Interviewer: What surface does this nanobody cover on its target, the PTS sugar transporter subunit IIB from Intestinibaculum porci? Here are the sequences, numbered sequentially rather than by an antibody scheme.

Target: MIKIMLCCGAGMSSSLLVTKMQQAASDMNEDVEIWANPISEVVEHPEVDVILLGPQIQYAQKSTQKIVGKDIPVINIDFRSYGRMDGASVLKAALKAYRTIHE

Starting nanobody: QVQLQESGGGLVQSGGSLRLSCAASRNVIRRFTVGWYRQAPGNQRELVASITTGGITDYVDSVKGRFTISRDIAENTVYLQMNSLNPEDTAVYYCKGVWRLYDGDVEYWGKGTQVTVSS

Designer: It covers a target loop running from His45 through Pro46, Glu47 and Val48 to Asp49. Nearby are the target's helical Val43, Lys66 and Ile67, with Glu33 on a strand and Ile72 in another loop. The nanobody reaches them mainly through its CDR1 and CDR3 loops. All the structures and effects here come from computation, with no experiment behind them.

Interviewer: What does the nanobody replacement Arg26Met do in CDR1?

Designer: The predicted effect is positive, and this mutant becomes the parent sequence. Arg26 forms salt bridges with target Glu33 and Glu47, while methionine keeps only the packing against Glu47. The contacts don't explain the gain.

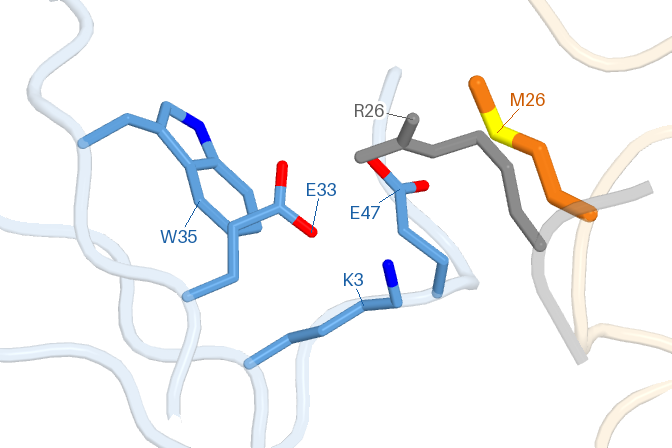
Arg26Met near target Lys3, Glu33, Trp35 and Glu47, with the old side chain gray, the new one orange and target residues blue. Dashes in these pictures mark polar contacts in a single prediction; a bond that most other predictions lack is treated as absent in the text.

Interviewer: How about Arg31Leu, Trp99Arg, Leu101Val and Asp103His together?

Designer: The predicted effect is strongly negative, with no reliable binding pose. In the parent, Arg31 pairs with target Asp49, hydrogen-bonds to the backbone of Pro46 and Val48, and rests against Ile72. Leucine cannot make those polar bonds. In CDR3, Trp99 covers target Val43, His45 and Pro46, Leu101 meets Val43, and Asp103 grazes Ile67. No single replacement can be blamed.

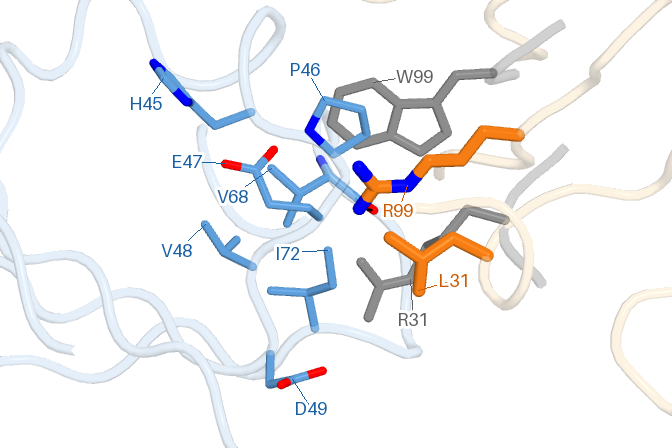
Trp99Arg and Arg31Leu near target His45, Pro46, Val48 and Asp49.

Interviewer: And Leu101Phe with Tyr102Ile, in CDR3?

Designer: The pair has a large negative predicted effect, and the placement becomes uncertain. Tyr102 lies against target Lys66 and Ile67, hydrogen-bonding to the former and pairing backbones with the latter. Isoleucine lacks its ring and hydroxyl, though phenylalanine could also crowd target Val43.

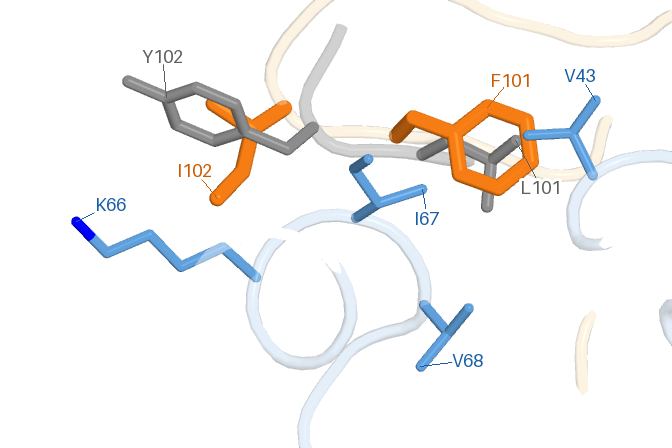
Tyr102Ile and Leu101Phe near target Val43, Lys66 and Ile67.

Interviewer: What happens with Met26Arg, Phe32Leu, Trp99Arg and Asp103Gly?

Designer: The prediction is sharply negative, without a dependable pose. Phe32 and Trp99 both rest on target Pro46, and aromatic faces suit proline rings. Losing both is a plausible cause, although the replacements aren't separated.

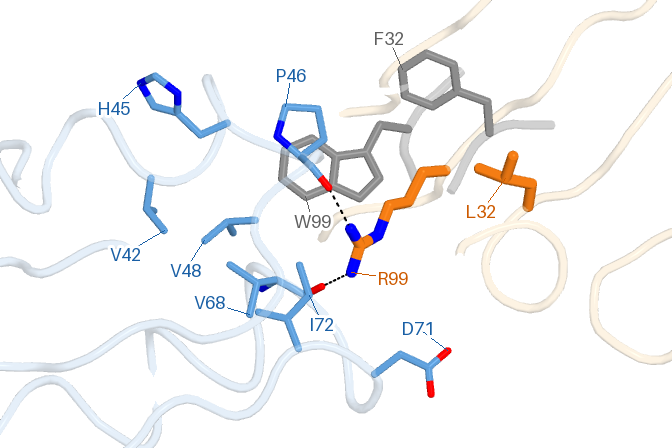
Trp99Arg and Phe32Leu near target Val42, His45 and Pro46.

Interviewer: What about Arg31Asn alone?

Designer: Its predicted effect is strongly negative, leaving no trustworthy pose. Asparagine can hydrogen-bond, but it is short and uncharged. It probably cannot span the target's loop backbone and Asp49 as arginine does.

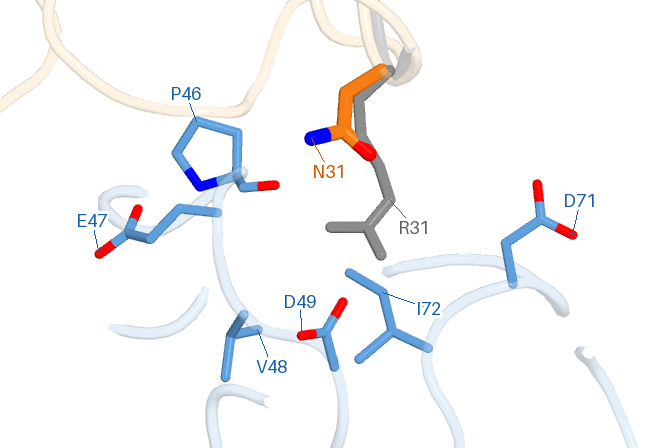
Arg31Asn overlaid on the parent pose, near target Pro46, Val48, Asp49 and Ile72.

Interviewer: How do Arg30Tyr, Phe32Trp, Tyr102His and Val106Ser fare?

Designer: Their predicted effect is very negative, and the complex is unresolved. Arg30 has a salt bridge to target Asp49 that tyrosine cannot form. The rings against target Pro46 and Lys66 also change, as does a light touch on Val43, so the cause is unclear.

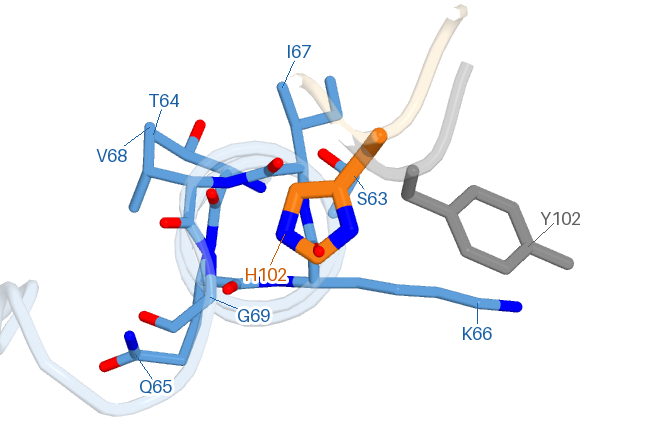
Tyr102His overlaid on the parent pose, near target Lys66, Ile67 and Val68.

Interviewer: What comes of Gly54Glu in CDR2 with Val106Arg in CDR3?

Designer: A positive predicted effect makes this the parent sequence, which still carries Met26. Val106 only brushes target Val43, whereas arginine packs against it, perhaps through its long hydrocarbon stem. Position 54 has no persistent target contact either way, but the credit cannot be divided.

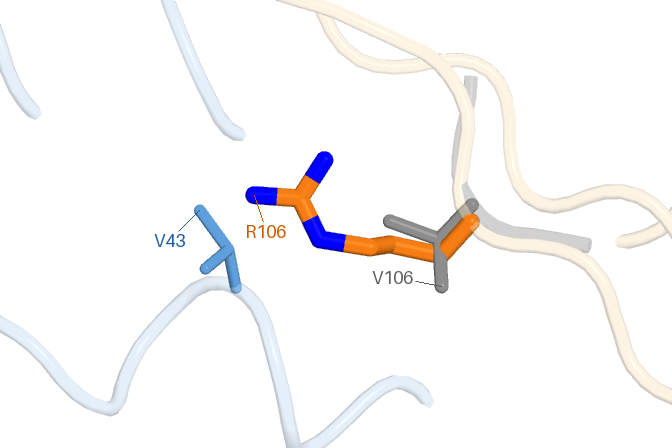
Val106Arg beside target Val43.

Interviewer: And Phe32Glu with Arg106Tyr?

Designer: The predicted effect is heavily negative, with no convincing pose. Glutamate replaces the ring on target Pro46 and brings negative charge toward an acidic loop. That seems unfavorable, but the residue meeting target Val43 changes too.

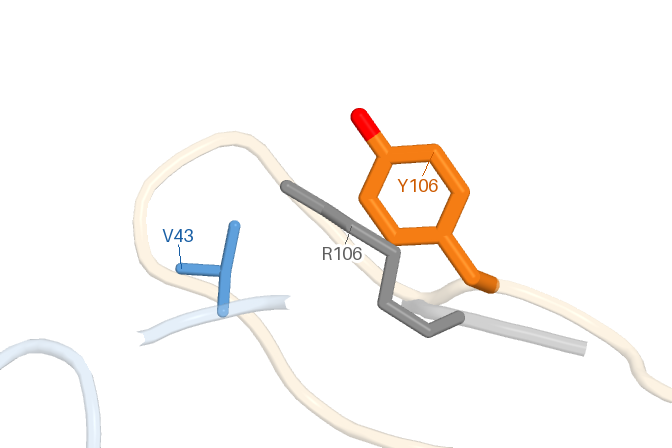
Arg106Tyr overlaid on the parent pose, beside target Val43.

Interviewer: What does Val28Thr do in CDR1?

Designer: The predicted effect is neutral, so the parent stays. Threonine has nearly valine's shape and keeps the packing on target Pro46 and Glu47. Nanobody Arg31 also gains packing on Pro46, without evident benefit.

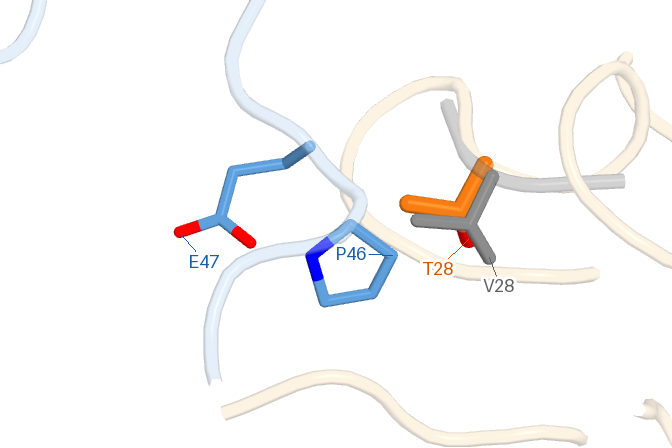
Val28Thr beside target Pro46 and Glu47.

Interviewer: And Trp99Val by itself?

Designer: That has a large negative predicted effect, and no pose is assured. Valine is hydrophobic, but probably too small to stretch across target Val43, His45 and Pro46 as tryptophan does.

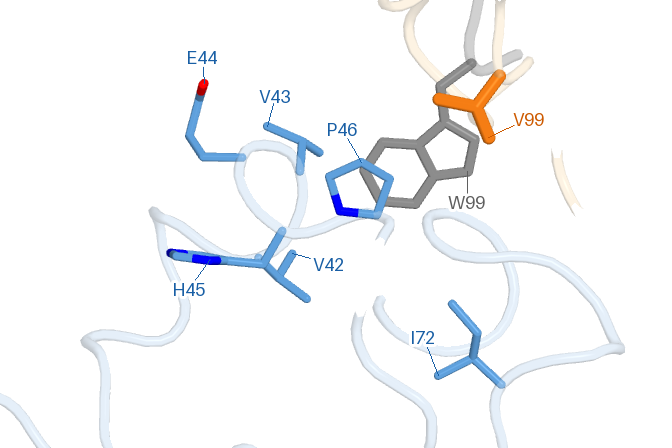
Trp99Val near target Val43, His45 and Pro46.

Interviewer: What about Asn27Ser, Arg30Ser, Arg31Ile and Tyr102Ser?

Designer: Strongly negative is the prediction, with no settled placement. Asn27 only skims target Glu47, but this mutant also removes the arginines pairing with Asp49 and the ring against Lys66 and Ile67. Several of those losses could contribute.

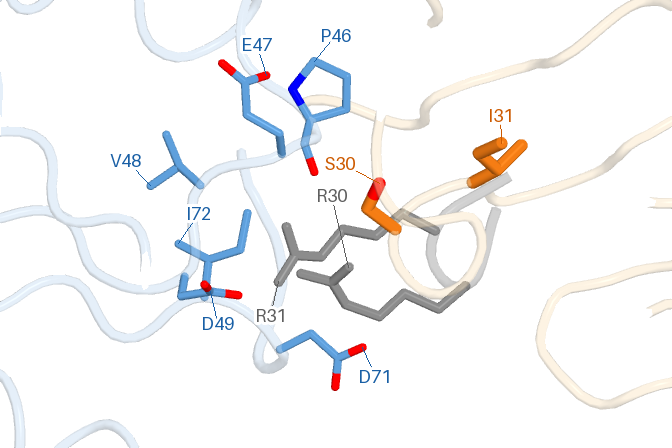
Arg31Ile and Arg30Ser overlaid on the parent pose, near target Glu47, Val48 and Asp49.

Interviewer: How about Asn27Leu, Trp99Phe, Leu101Glu and Tyr102Lys?

Designer: The predicted effect is severely negative, and the pose is unreliable. The ring over target Pro46 shrinks, a charge replaces the leucine on Val43, and lysine replaces the tyrosine beside the target's own Lys66. Each looks unsuitable, but none is isolated.

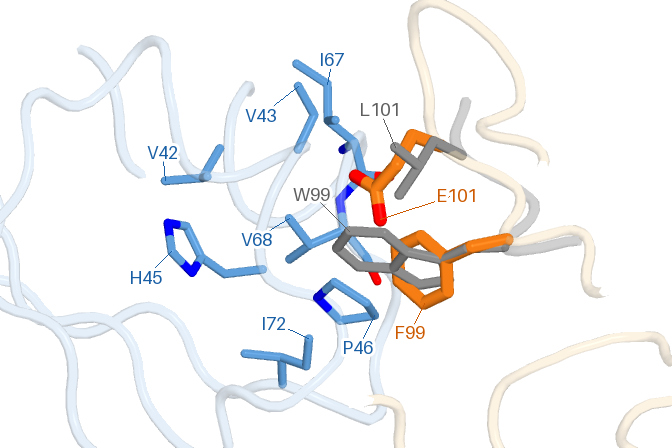
Trp99Phe and Leu101Glu overlaid on the parent pose, near target Val43, Pro46 and Ile67.

Interviewer: What does Arg31Gln do alone?

Designer: Its predicted effect is strongly negative, without a credible pose. Glutamine is longer than asparagine, yet still neutral. Together, these mutants suggest that hydrogen bonding alone is insufficient beside target Asp49, and that arginine's charge and reach matter.

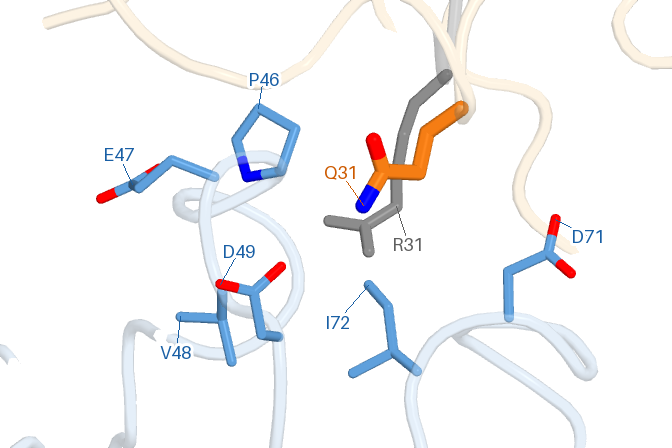
Arg31Gln near target Pro46, Val48, Asp49 and Ile72.

Interviewer: And Trp99Tyr?

Designer: The predicted effect is negative by a wide margin, although a pose remains. Tyrosine stays on target Pro46 but loses Val43 and His45. Nanobody Leu101 picks up target Ile67, which doesn't compensate. The breadth of tryptophan's fused rings appears to matter beyond simply being aromatic.

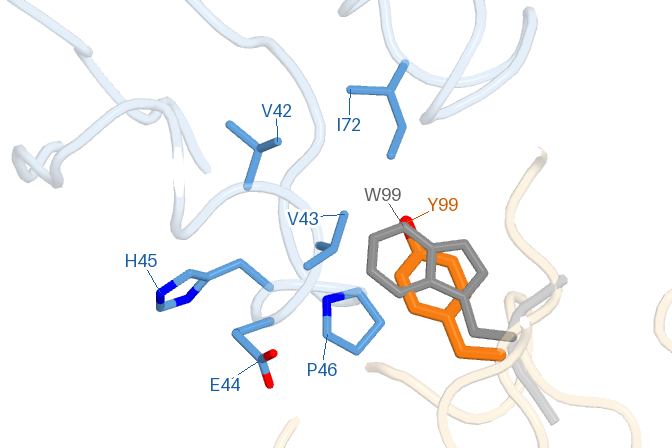
Trp99Tyr near target Val43, His45 and Pro46.

Interviewer: What if Arg31Gln and Trp99Tyr come with Asp103Gly and Arg106Ile?

Designer: The predicted effect is strongly negative, with no clear pose. The first two are each damaging alone, probably by disturbing contacts around target Pro46, so this says little about the others.

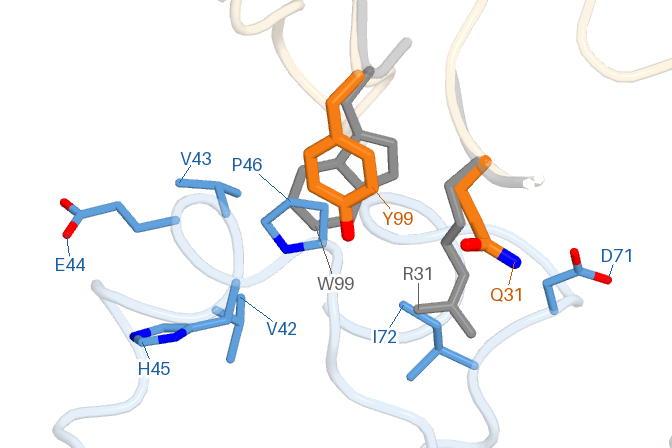
Arg31Gln and Trp99Tyr overlaid on the parent pose, near target Val43, His45, Pro46 and Ile72.

Interviewer: How do Arg30Tyr, Ile56Thr, Asp103Gly and Arg106Gln fare?

Designer: This mutant has a negative predicted effect. Tyr30 merely grazes target Asp49 where arginine forms a salt bridge, and Gln106 makes only faint contact with Val43. Gly103 gives up light touches on target Val43 and Ile67, while position 56, in CDR2, has no lasting contact. The arginine losses are plausible causes, though neither is isolated.

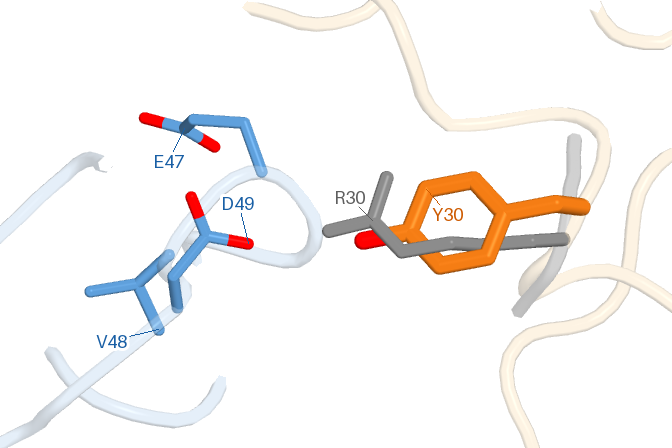
Arg30Tyr near target Glu47, Val48 and Asp49.

Interviewer: And Met26Arg, Val28Thr, Ile56Thr and Asp103Gly?

Designer: The predicted effect is positive, and all four enter the parent sequence. Arg26 regains its salt bridges to target Glu33 and Glu47 and adds packing on Lys3. Thr28 keeps valine's contacts, nanobody Arg31 gains packing on target Pro46, and Thr56 and Gly103 have no steady partners. Arg26 cannot simply take the credit, since methionine does better in the starting background.

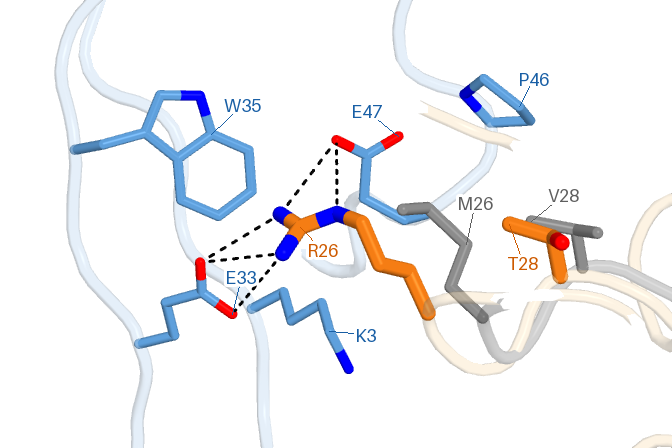
Met26Arg and Val28Thr near target Lys3, Glu33, Pro46 and Glu47.

Interviewer: What does Arg26Trp do?

Designer: Here the predicted effect is negative. Tryptophan keeps the packing on target Lys3 and Glu47 but loses the salt bridges. Methionine lacks those too, so charge is unlikely to be the whole story. A rigid, bulky ring may fit less well than a flexible chain.

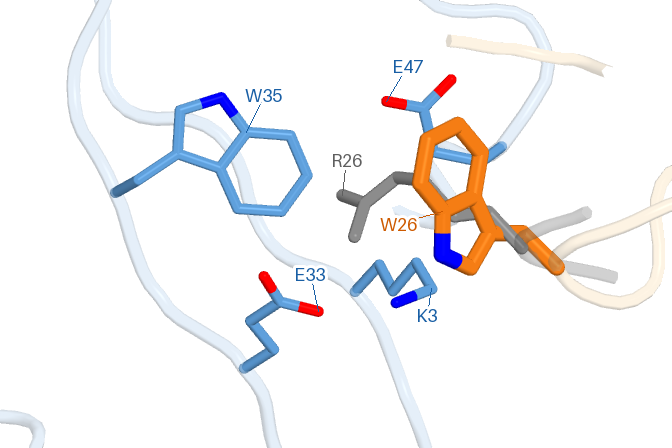
Arg26Trp near target Lys3, Glu33, Trp35 and Glu47.

Interviewer: And Thr28Asp?

Designer: It gives a negative predicted effect. Aspartate loses the packing on target Pro46 and Glu47, perhaps repelled by the glutamate. Nanobody Asn27 now packs on Glu47 and hydrogen-bonds to its backbone, but Arg30 loses its salt bridge to target Asp49, and Tyr102 its hydrogen bond to Lys66.

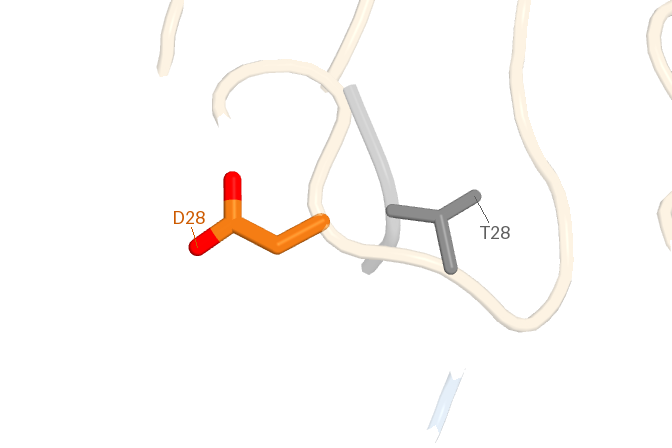
Thr28Asp, with the old binder overlaid on the new pose and no target residue close enough to draw.

Interviewer: Which design comes out best overall?

Designer: The one carrying Val28Thr, Gly54Glu, Ile56Thr, Asp103Gly and Val106Arg, with position 26 back at arginine. Its predicted effect relative to the start is strongly positive, and its modelled interface is confident.

Final nanobody: QVQLQESGGGLVQSGGSLRLSCAASRNTIRRFTVGWYRQAPGNQRELVASITTEGTTDYVDSVKGRFTISRDIAENTVYLQMNSLNPEDTAVYYCKGVWRLYGGDREYWGKGTQVTVSS

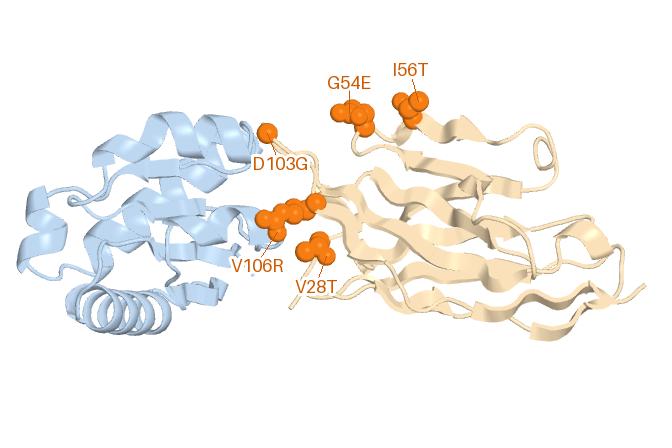
The final complex, with the target pale blue, the nanobody pale orange and side chains that differ from the start as orange spheres.

Interviewer: So what does this target want from a binder?

Designer: The predictions favor arginine at binder position 31, reaching target Asp49 and the loop backbone, and tryptophan at 99, spanning target Val43, His45 and Pro46. Single replacements support these most clearly. Binder Val2, Phe32 and Tyr108 complete the nonpolar surround of target Pro46. Binder Arg30 at Asp49, Leu101 at Val43, and Tyr102 at Lys66 and Ile67 look worth keeping, though they change only in combinations.

At the binder's edge, the predictions favor a small, uncharged, branched residue at 28 and a long, flexible one at 26. Arg106 arrives with an improvement, but its packing on target Val43 isn't among the final contacts, so its role is uncertain. The things to avoid are neutral substitutes for Arg31, smaller substitutes for Trp99, a bulky ring at 26, and negative charge facing the target's acidic loop.